# Mutating a nanobody against a cyanobacterial toxin

A phenylalanine on a strand near the N terminus was the most distinctive residue of the binding site on this target, a toxin from Cyanobacteriota. Most of the remaining site was helical, with aliphatic side chains interspersed among acidic ones.

Target sequence: MTAQFRLTEPAIQDIEQIADYIARQSGLDRADRFLNKLDAKFAKIAQFPNLGRQRDEILPGLRSLPMDNYLILYMVIGQDVEIFRVVSGYRDLSVLFTDADD

Starting binder, a nanobody (VHH): QVQLQESGGGLVQAGGSLRLSCAASGRTFLARVMGWFRQAPGKEREFVATVNLRKGTIVYADFVKGRFTLSRDNAKNMVYLQMNSLKPEDTAVYYCGASITGRNPRSAEGYAYWGQGTQVTVSS

Predicted complex (target, then binder):
Amino acid sequence: MTAQFRLTEPAIQDIEQIADYIARQSGLDRADRFLNKLDAKFAKIAQFPNLGRQRDEILPGLRSLPMDNYLILYMVIGQDVEIFRVVSGYRDLSVLFTDADD
Amino acid sequence: QVQLQESGGGLVQAGGSLRLSCAASGRTFLARVMGWFRQAPGKEREFVATVNLRKGTIVYADFVKGRFTLSRDNAKNMVYLQMNSLKPEDTAVYYCGASITGRNPRSAEGYAYWGQGTQVTVSS
Repeated sequence: MTAQFRLTEPAIQDIEQIADYIARQSGLDRADRFLNKLDAKFAKIAQFPNLGRQRDEILPGLRSLPMDNYLILYMVIGQDVEIFRVVSGYRDLSVLFTDADD
Repeated sequence: QVQLQESGGGLVQAGGSLRLSCAASGRTFLARVMGWFRQAPGKEREFVATVNLRKGTIVYADFVKGRFTLSRDNAKNMVYLQMNSLKPEDTAVYYCGASITGRNPRSAEGYAYWGQGTQVTVSS
């Protein structure tokens, strides 16, 4: 099977909210640049899935990769990469997955 | 949210042509890639053609072999699929998809937004 890259629904919502906020505050050109930078990081994760820091203390298999003031939270499942969240880099990450671990 | 609306499907004889359209609305700046997939009864959704809306790169499935041409009108937020030399095996529901990432444009799992689909039927 071909290796796959996907975004979870929460990750999509995170990206939409961030991009919409940037567009309102700083204009569509800035929001587009954010999405370009984010896509470049996704390309790096797809090429080097173990690039992000292991965060097993939060959720087994979780990795984090910083981008500006944000963290990209993802897992490597077999050959697949799944982006779970894109959040502020200063958040307490443990609360993001407390209920989702069930 | 990006809303996608397909149109242009229908019944056509083998050897004929159809032009599919996909109109994007809503927060269209989120769509980095737009493309076409198709699904015949009893089969999985199959990649047809996609365009990276920032780079302009267009990718086609091997079975297209020059028969289909993807184009776009950015001012209208439209993507088109010109389908020529249609064959009965092209019969399927054609879906427009959009992705907020340029990763895995050939895989349906990489697409965040989908239209309702438009039926293409090619008669013998």

All structures and binding outcomes described here came from computational prediction, and none was measured. Residues are numbered sequentially along each chain, without an antibody numbering scheme. Each variant was built on the baseline, meaning the best design up to that point, and compared with it.

Variant 1. Ile100Tyr changed a residue in the binder's CDR3 loop that had rested against target Leu7, Ile12 and Ile15. The result was likely a far poorer binder than the baseline, according to the prediction. No reliable bound arrangement emerged, so the tyrosine's contacts were unknown. A rigid ring with a polar tip may have been too much for this aliphatic patch to accommodate.

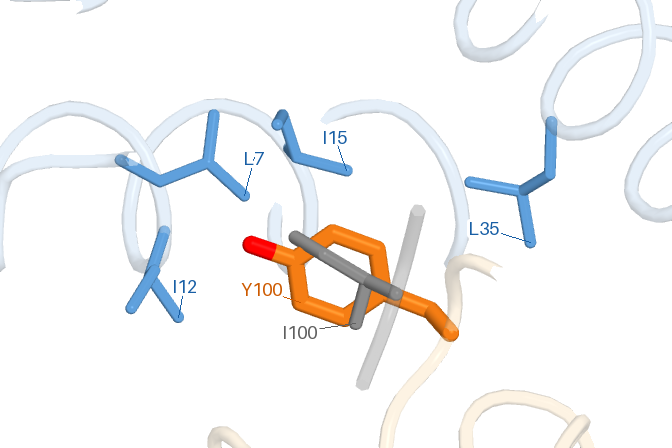
Binder mutation Ile100Tyr, with the old side chain in gray, the new one in orange, and target Leu7, Ile12, Ile15 and Leu35 in blue. Dashes in these pictures mark polar contacts in a single prediction; the text counts only contacts that most of the models share.

Variant 2. Leu30Met replaced a CDR1 leucine that had lain against target Glu16. Relative to the baseline, predicted binding deteriorated. The complex could not be modelled with confidence, leaving no contacts to explain the loss. Methionine is also hydrophobic but is unbranched and more flexible, so the leucine's shape may have mattered.

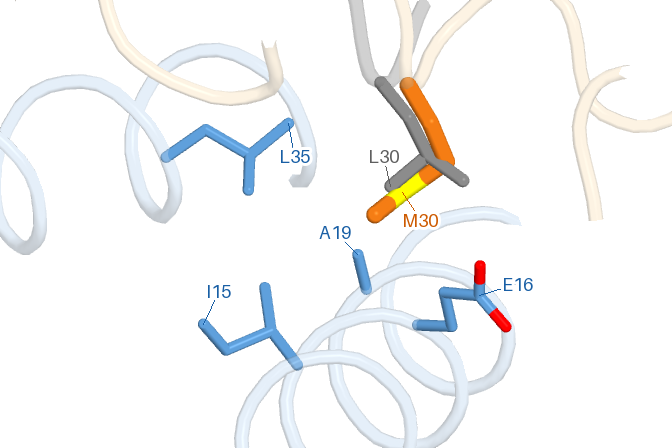
Binder mutation Leu30Met with target Ile15, Glu16, Ala19 and Leu35.

Variant 3. Arg27Gly/Arg32Tyr replaced two CDR1 arginines. Binder Arg27 had formed a salt bridge with target Asp20, while binder Arg32 had touched target Leu35 and hydrogen-bonded to Asn36. The prediction flagged a possible large loss of affinity and gave no trustworthy placement of the binder. Removing two positive charges opposite an acidic surface was a plausible cause, although the two effects could not be separated.

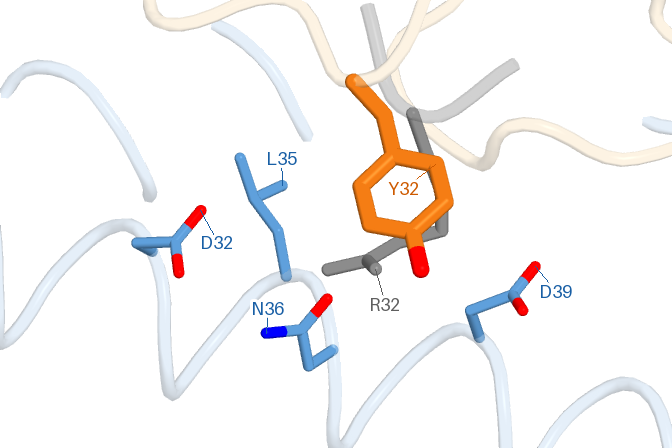
Binder mutation Arg32Tyr with target Asp32, Leu35, Asn36 and Asp39.

Variant 4. Ala112Gly removed a CDR3 methyl group that had sat against target Ile12. Set against the baseline, this variant was predicted to be a weaker binder. Glycine only grazed Ile12, suggesting that even this small hydrophobic contact had been useful. A more flexible backbone may have added to the cost.

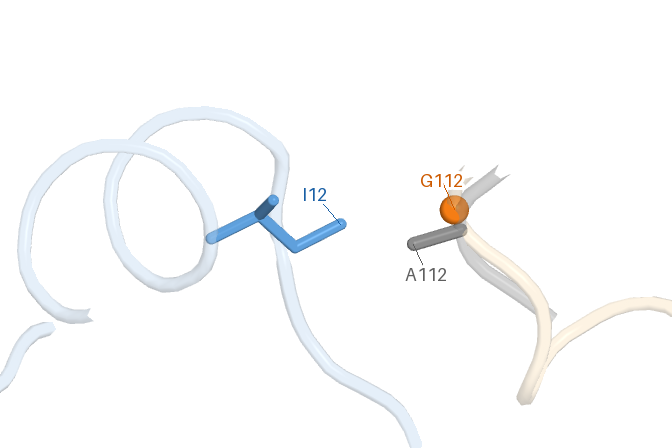
Binder mutation Ala112Gly with target Ile12.

Variant 5. Ala112His put a ring in place of the same methyl group beside target Ile12. It was modelled as a likely better binder and became the new baseline. Histidine kept the Ile12 contact and also reached target Leu7, while binder Thr101 lost its hydrogen bond to target Asp39. Together with the glycine result, this suggested that position 112 benefited from covering more hydrophobic surface.

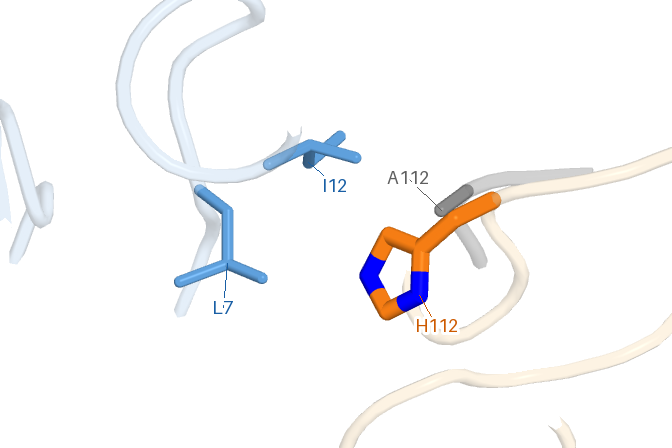
Binder mutation Ala112His with target Leu7 and Ile12.

Variant 6. Gly102Thr added a side chain at a CDR3 position that, in the new baseline, had only brushed target Asp39. Predicted binding improved, and the mutation was carried forward with His112. Threonine lay against Asp39 and hydrogen-bonded to it through both backbone and side chain, a good match for a carboxylate and a probable source of the gain. Binder Thr101 regained its bond to Asp39, and binder Arg32 gained one to the backbone of target Asp32. In exchange, binder Arg54 lost its salt bridge to Asp32, and binder Thr101 and His112 lost contact with target Leu7.

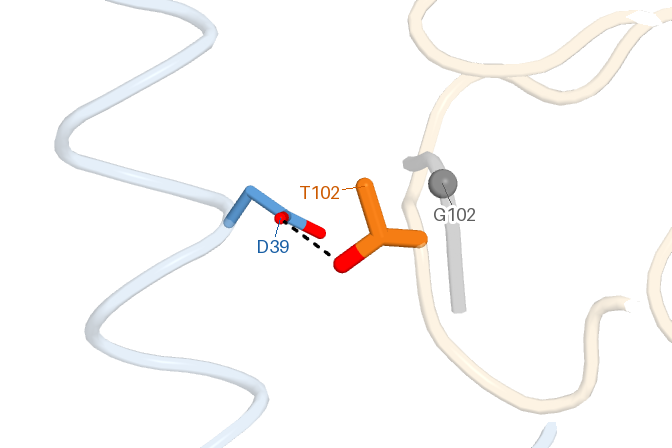
Binder mutation Gly102Thr with target Asp39.

Variant 7. Arg32Gly removed a binder side chain that had touched target Leu35, formed a salt bridge with target Asp32, and hydrogen-bonded to that residue's backbone and to Asn36. The calculation pointed to a possible large drop in affinity. Glycine made no lasting contact with the target. Binder Arg54 picked up Leu35 and Asn36, and binder Phe29 reached target Ala23, but these apparently could not replace the arginine's combination of charge, reach and hydrogen bonding.

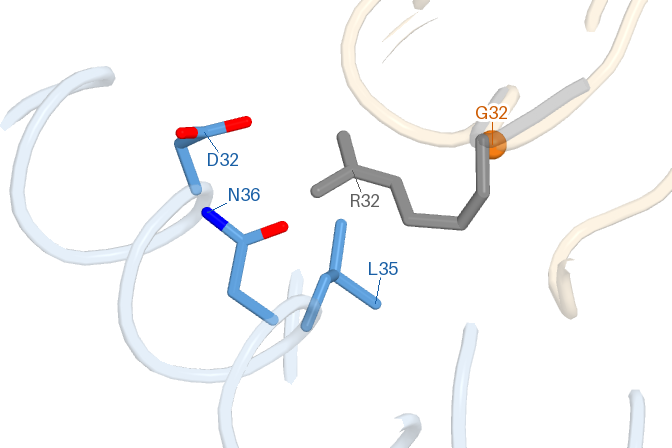
Binder mutation Arg32Gly with target Asp32, Leu35 and Asn36.

Variant 8. Leu30Met/Asn104Phe changed the CDR1 leucine beside target Glu16 and a CDR3 asparagine that had hydrogen-bonded to the backbone of target Phe5. Compared with the baseline, the variant was expected to bind more weakly. Binder Met30 touched target Ile15, Glu16 and Leu35, while binder Phe104 lay against Gln4 and Phe5 without the backbone bond. Binder Ile100 and His112 gained contact with target Leu7, and binder Arg103 left target Phe42. The added packing did not explain the result. Methionine had already fared worse alone, but the missing hydrogen bond may also have contributed.

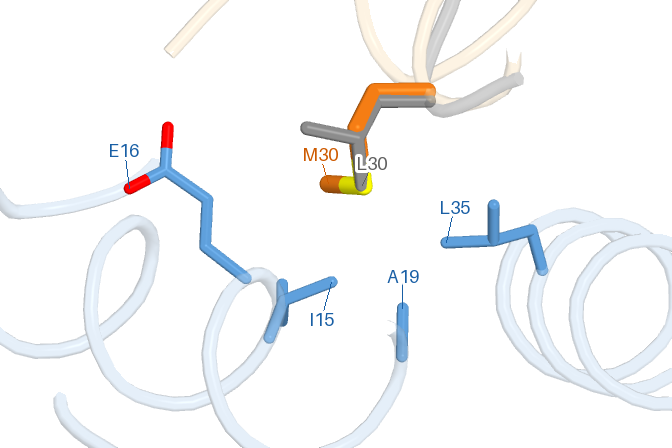
Binder mutation Leu30Met with target Ile15, Glu16, Ala19 and Leu35.

Variant 9. Gly110Gln placed a long polar side chain at a CDR3 position that had made no consistent target contact. The prediction put it roughly on par with the baseline, and it was not kept. Glutamine touched target Phe5 and hydrogen-bonded to its backbone. Binder Ile100 also reached target Leu35, and binder Thr101 reached Phe5 and Leu7. The cost of ordering and desolvating a flexible side chain may have offset these additions.

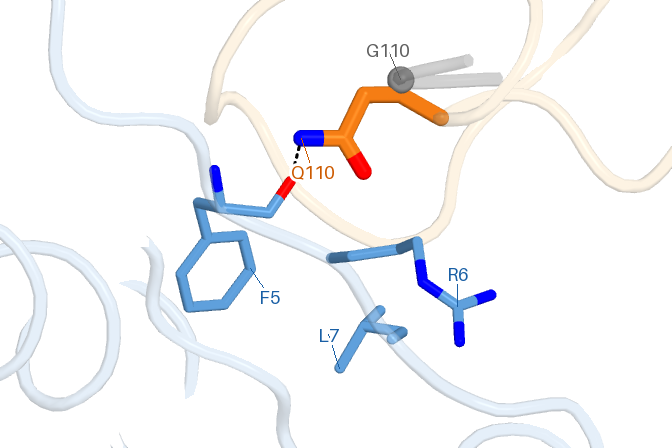
Binder mutation Gly110Gln with target Phe5, Arg6 and Leu7.

Variant 10. Thr101Ile/Tyr113His replaced two hydroxyl-bearing CDR3 residues. Thr101 had hydrogen-bonded to target Asp39, and Tyr113 had both bonded to and leaned on target Glu16. Computed binding deteriorated sharply. Isoleucine contacted target Phe5, Asp39 and Phe42 without a hydrogen bond, while histidine kept the Glu16 bond but not the packing. Binder Thr102 lost its backbone bond to Asp39, and binder Arg32 its bond to the backbone of target Asp32. Binder Arg54 re-engaged Asp32, and binder Phe29 traded target Leu35 for Ala23. A weakened network around Asp39 was one plausible cause, but neither mutation was tested alone.

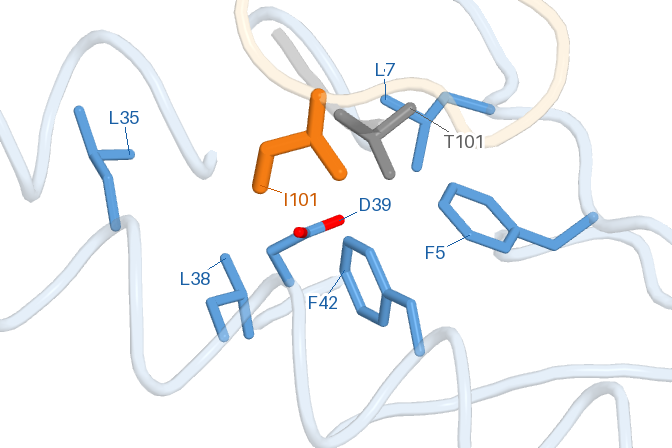
Binder mutation Thr101Ile with target Phe5, Leu7, Leu35, Leu38, Asp39 and Phe42.

Variant 11. Phe29Leu/Leu30Gly made two neighboring CDR1 side chains smaller. Phe29 had nestled among target Ala19, Leu28, Ala31 and Leu35, and Leu30 had touched target Glu16. The pair was flagged for a possible large loss in predicted affinity. The new leucine merely skimmed target Leu28, Ala31, Asp32 and Leu35, and the glycine hardly reached Leu35. Although binder Ile100 gained contact with target Leu7 and Ile12, CDR1 probably no longer had the bulk to fill its part of the site.

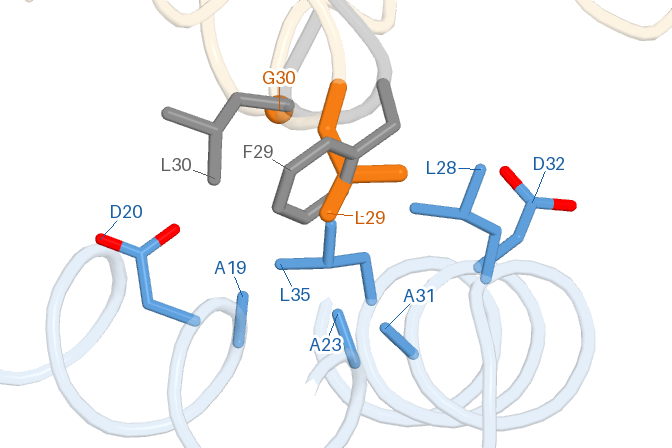
Binder mutations Phe29Leu/Leu30Gly with target Ala19, Asp20, Ala23, Leu28, Ala31, Asp32 and Leu35.

Variant 12. Ile100Met exchanged an isoleucine that, in this baseline, had rested on target Ile15. The variant was predicted to be an equivalent binder, and isoleucine stayed. Methionine spread across target Leu7, Ile12, Ile15 and Glu16, and binder His112 regained Leu7. The patch seemed to accept a flexible nonpolar chain more readily than the earlier tyrosine, though the wider contact brought no evident benefit.

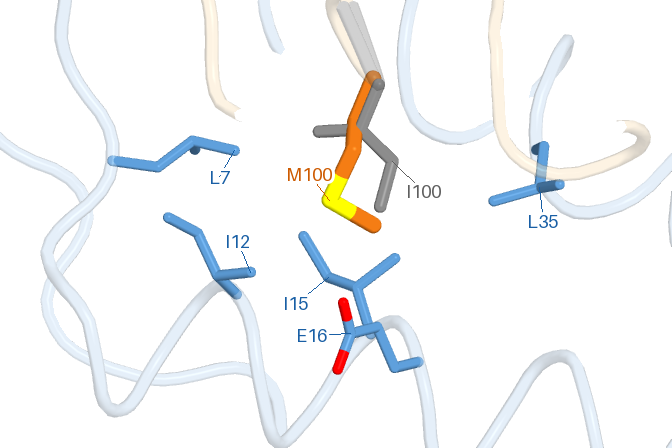
Binder mutation Ile100Met with target Leu7, Ile12, Ile15, Glu16 and Leu35.

Variant 13. Arg54Thr shortened and neutralized a CDR2 residue that had made only glancing contact with target Asn36. Predicted binding remained essentially unchanged, and the baseline was retained. Threonine touched Asn36 just as lightly. The arginine had already lost its salt bridge in variant 6, so it probably had little left to contribute.

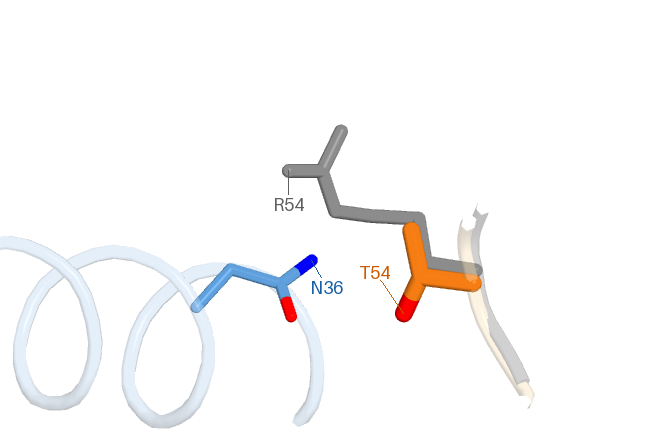
Binder mutation Arg54Thr with target Asn36.

Variant 14. Thr102Tyr/His112Ala replaced the threonine bonded to target Asp39 and returned the histidine beside target Ile12 to alanine. The prediction signalled a possible steep fall in affinity. Tyrosine kept the packing and the backbone bond to Asp39 but lacked the side-chain bond, presumably because its hydroxyl lay too far out. Alanine still touched Ile12. Both mutations removed residues that had individually improved the prediction, so both may have contributed.

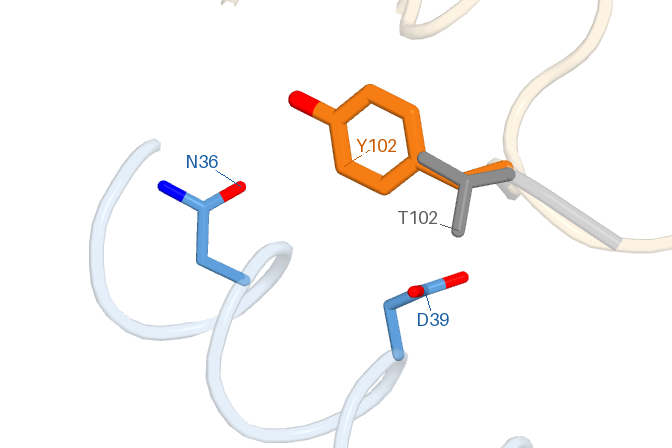
Binder mutation Thr102Tyr with target Asn36 and Asp39.

Variant 15. Asn104Gln added one methylene to the side chain that had hydrogen-bonded to the backbone of target Phe5. In the model it was likely on par with the baseline, and it was not adopted. Glutamine bonded to target Gln4 instead and lay against Phe5, which looked like an exchange of interactions of similar worth.

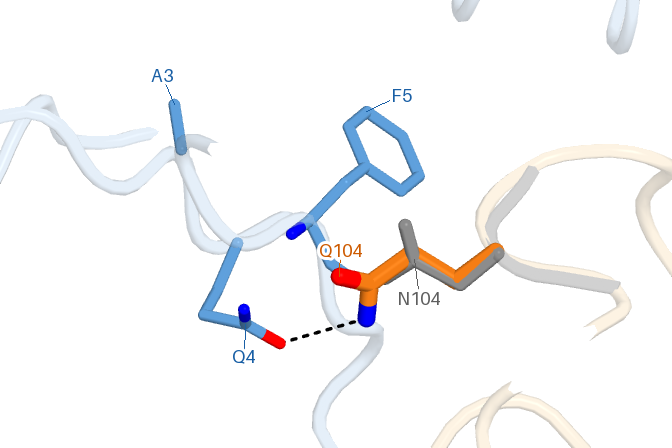
Binder mutation Asn104Gln with target Ala3, Gln4 and Phe5.

Variant 16. Ile100Leu/Asn104Tyr changed the isoleucine on target Ile15 and the asparagine bonded to the backbone of target Phe5. Modelled binding improved, and both mutations entered the baseline. Leucine contacted target Leu7 and Ile12, while tyrosine lay against Gln4 and Phe5 and preserved the backbone bond. Binder Phe29 reached target Ala23 and binder Thr101 reached Phe5. Binder Arg103 exchanged its contact with target Phe42 for a salt bridge to Asp39, against which binder Thr102 no longer packed. Tyrosine may have helped by combining a ring with the hydrogen bond that phenylalanine had lacked, but its share could not be separated from the leucine's.

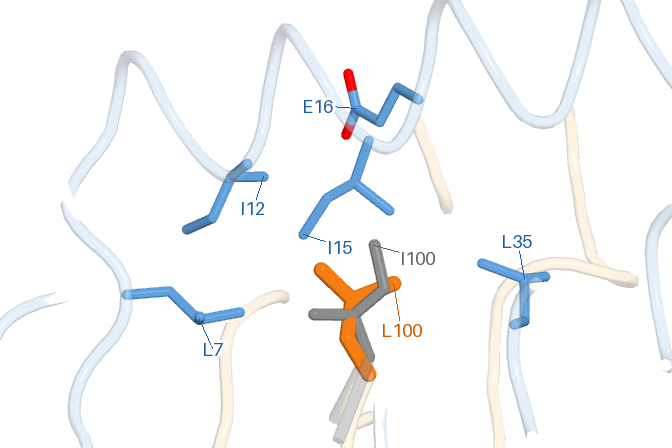
Binder mutation Ile100Leu with target Leu7, Ile12, Ile15, Glu16 and Leu35.

Variant 17. Leu30Ile/Thr101Met altered a leucine that had touched target Glu16 and Leu35, and a threonine that had touched target Phe5 and hydrogen-bonded to Asp39. The calculation indicated a possible loss of affinity. Isoleucine retained only Leu35 and methionine only Phe5, although binder Arg27 gained a salt bridge to target Glu16. The missing hydroxyl at position 101, the altered branching at position 30, or both could have been responsible.

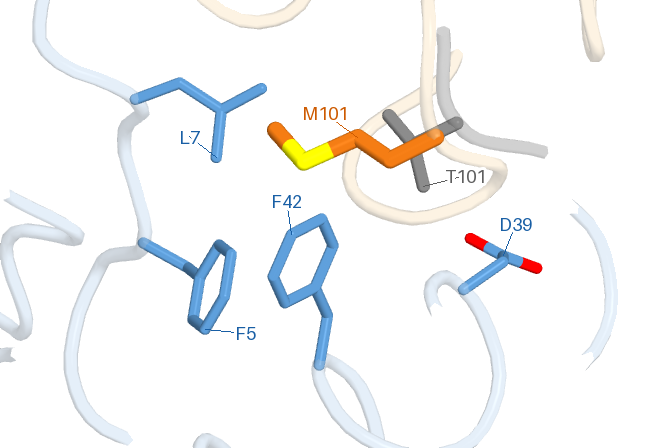
Binder mutation Thr101Met with target Phe5, Leu7, Asp39 and Phe42.

Variant 18. Arg32Lys swapped one positive side chain for another where the binder had engaged target Asp32, Leu35 and Asn36. Set against the baseline, this variant was a weaker binder in the prediction. Lysine kept the Asp32 salt bridge and the Asn36 hydrogen bond and touched Leu35 and Asn36, but it missed the bond to the Asp32 backbone. Binder Thr102 also lost its backbone bond to target Asp39, while binder Arg54 regained its salt bridge to Asp32. Charge alone seemed insufficient, perhaps because arginine's broad guanidinium group can span more acceptors at once.

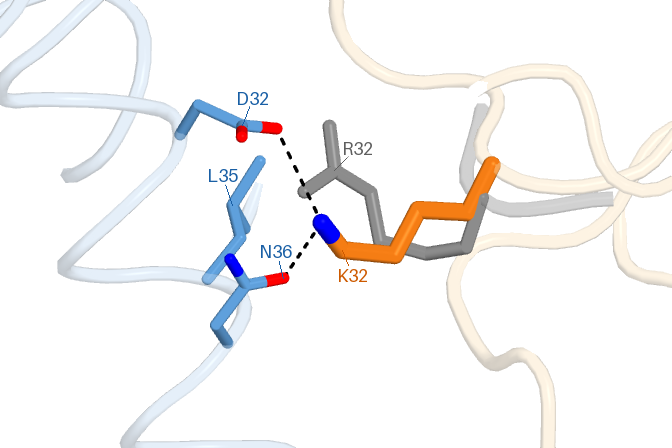
Binder mutation Arg32Lys with target Asp32, Leu35 and Asn36.

The best design overall was variant 16, which carried Ile100Leu/Gly102Thr/Asn104Tyr/Ala112His, all in CDR3. It was predicted to bind far better than the starting nanobody, and its interface was modelled with confidence.

Final sequence: QVQLQESGGGLVQAGGSLRLSCAASGRTFLARVMGWFRQAPGKEREFVATVNLRKGTIVYADFVKGRFTLSRDNAKNMVYLQMNSLKPEDTAVYYCGASLTTRYPRSAEGYHYWGQGTQVTVSS

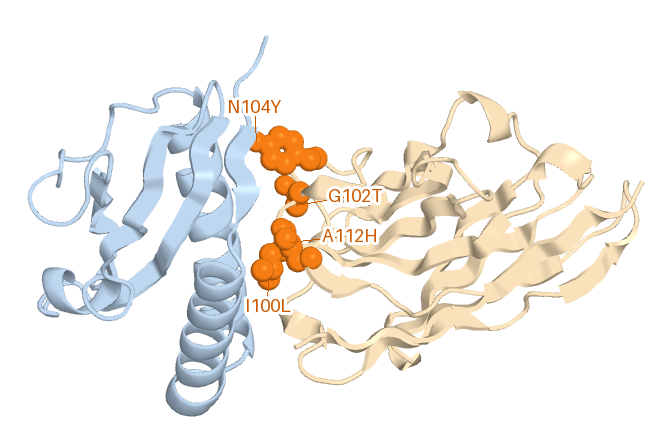
The whole final complex, with the target in pale blue, the binder in pale orange, and the side chains that differ from the start as orange spheres.

In the binder's CDR1, the predictions favored keeping the original residues. Phe29 covered target Ala19, Ala23, Leu28, Ala31 and Leu35, with binder Leu30 alongside on Glu16 and Leu35. Arginine was the preferred residue at binder position 32, where it engaged target Asp32, Leu35 and Asn36 and even lysine fell short. Binder Arg27 paired with target Asp20, though its importance was never isolated.

In CDR3, the predictions favored small hydrogen-bond donors facing target Asp39, supplied by binder Thr101 and Thr102 and joined by the charge of Arg103. Over target Leu7 and Ile12, they favored a nonpolar, nonaromatic side chain at binder position 100 and histidine at 112. The best design also used tyrosines to combine packing with hydrogen bonding, binder Tyr104 along the target's Phe5 strand and binder Tyr113 at target Glu16.

The predictions argued against tyrosine at binder position 100, methionine at 30, and glycine at 32 or 112. Paired mutations also cautioned, less directly, against shrinking positions 29 and 30 or replacing the threonines at 101 and 102. The changes at 54 and 110 made little difference. Additional contacts did not reliably improve predicted binding, and the favored design was one that covered the target's hydrophobic patches while keeping hydrogen bonds to its acidic side chains and backbone.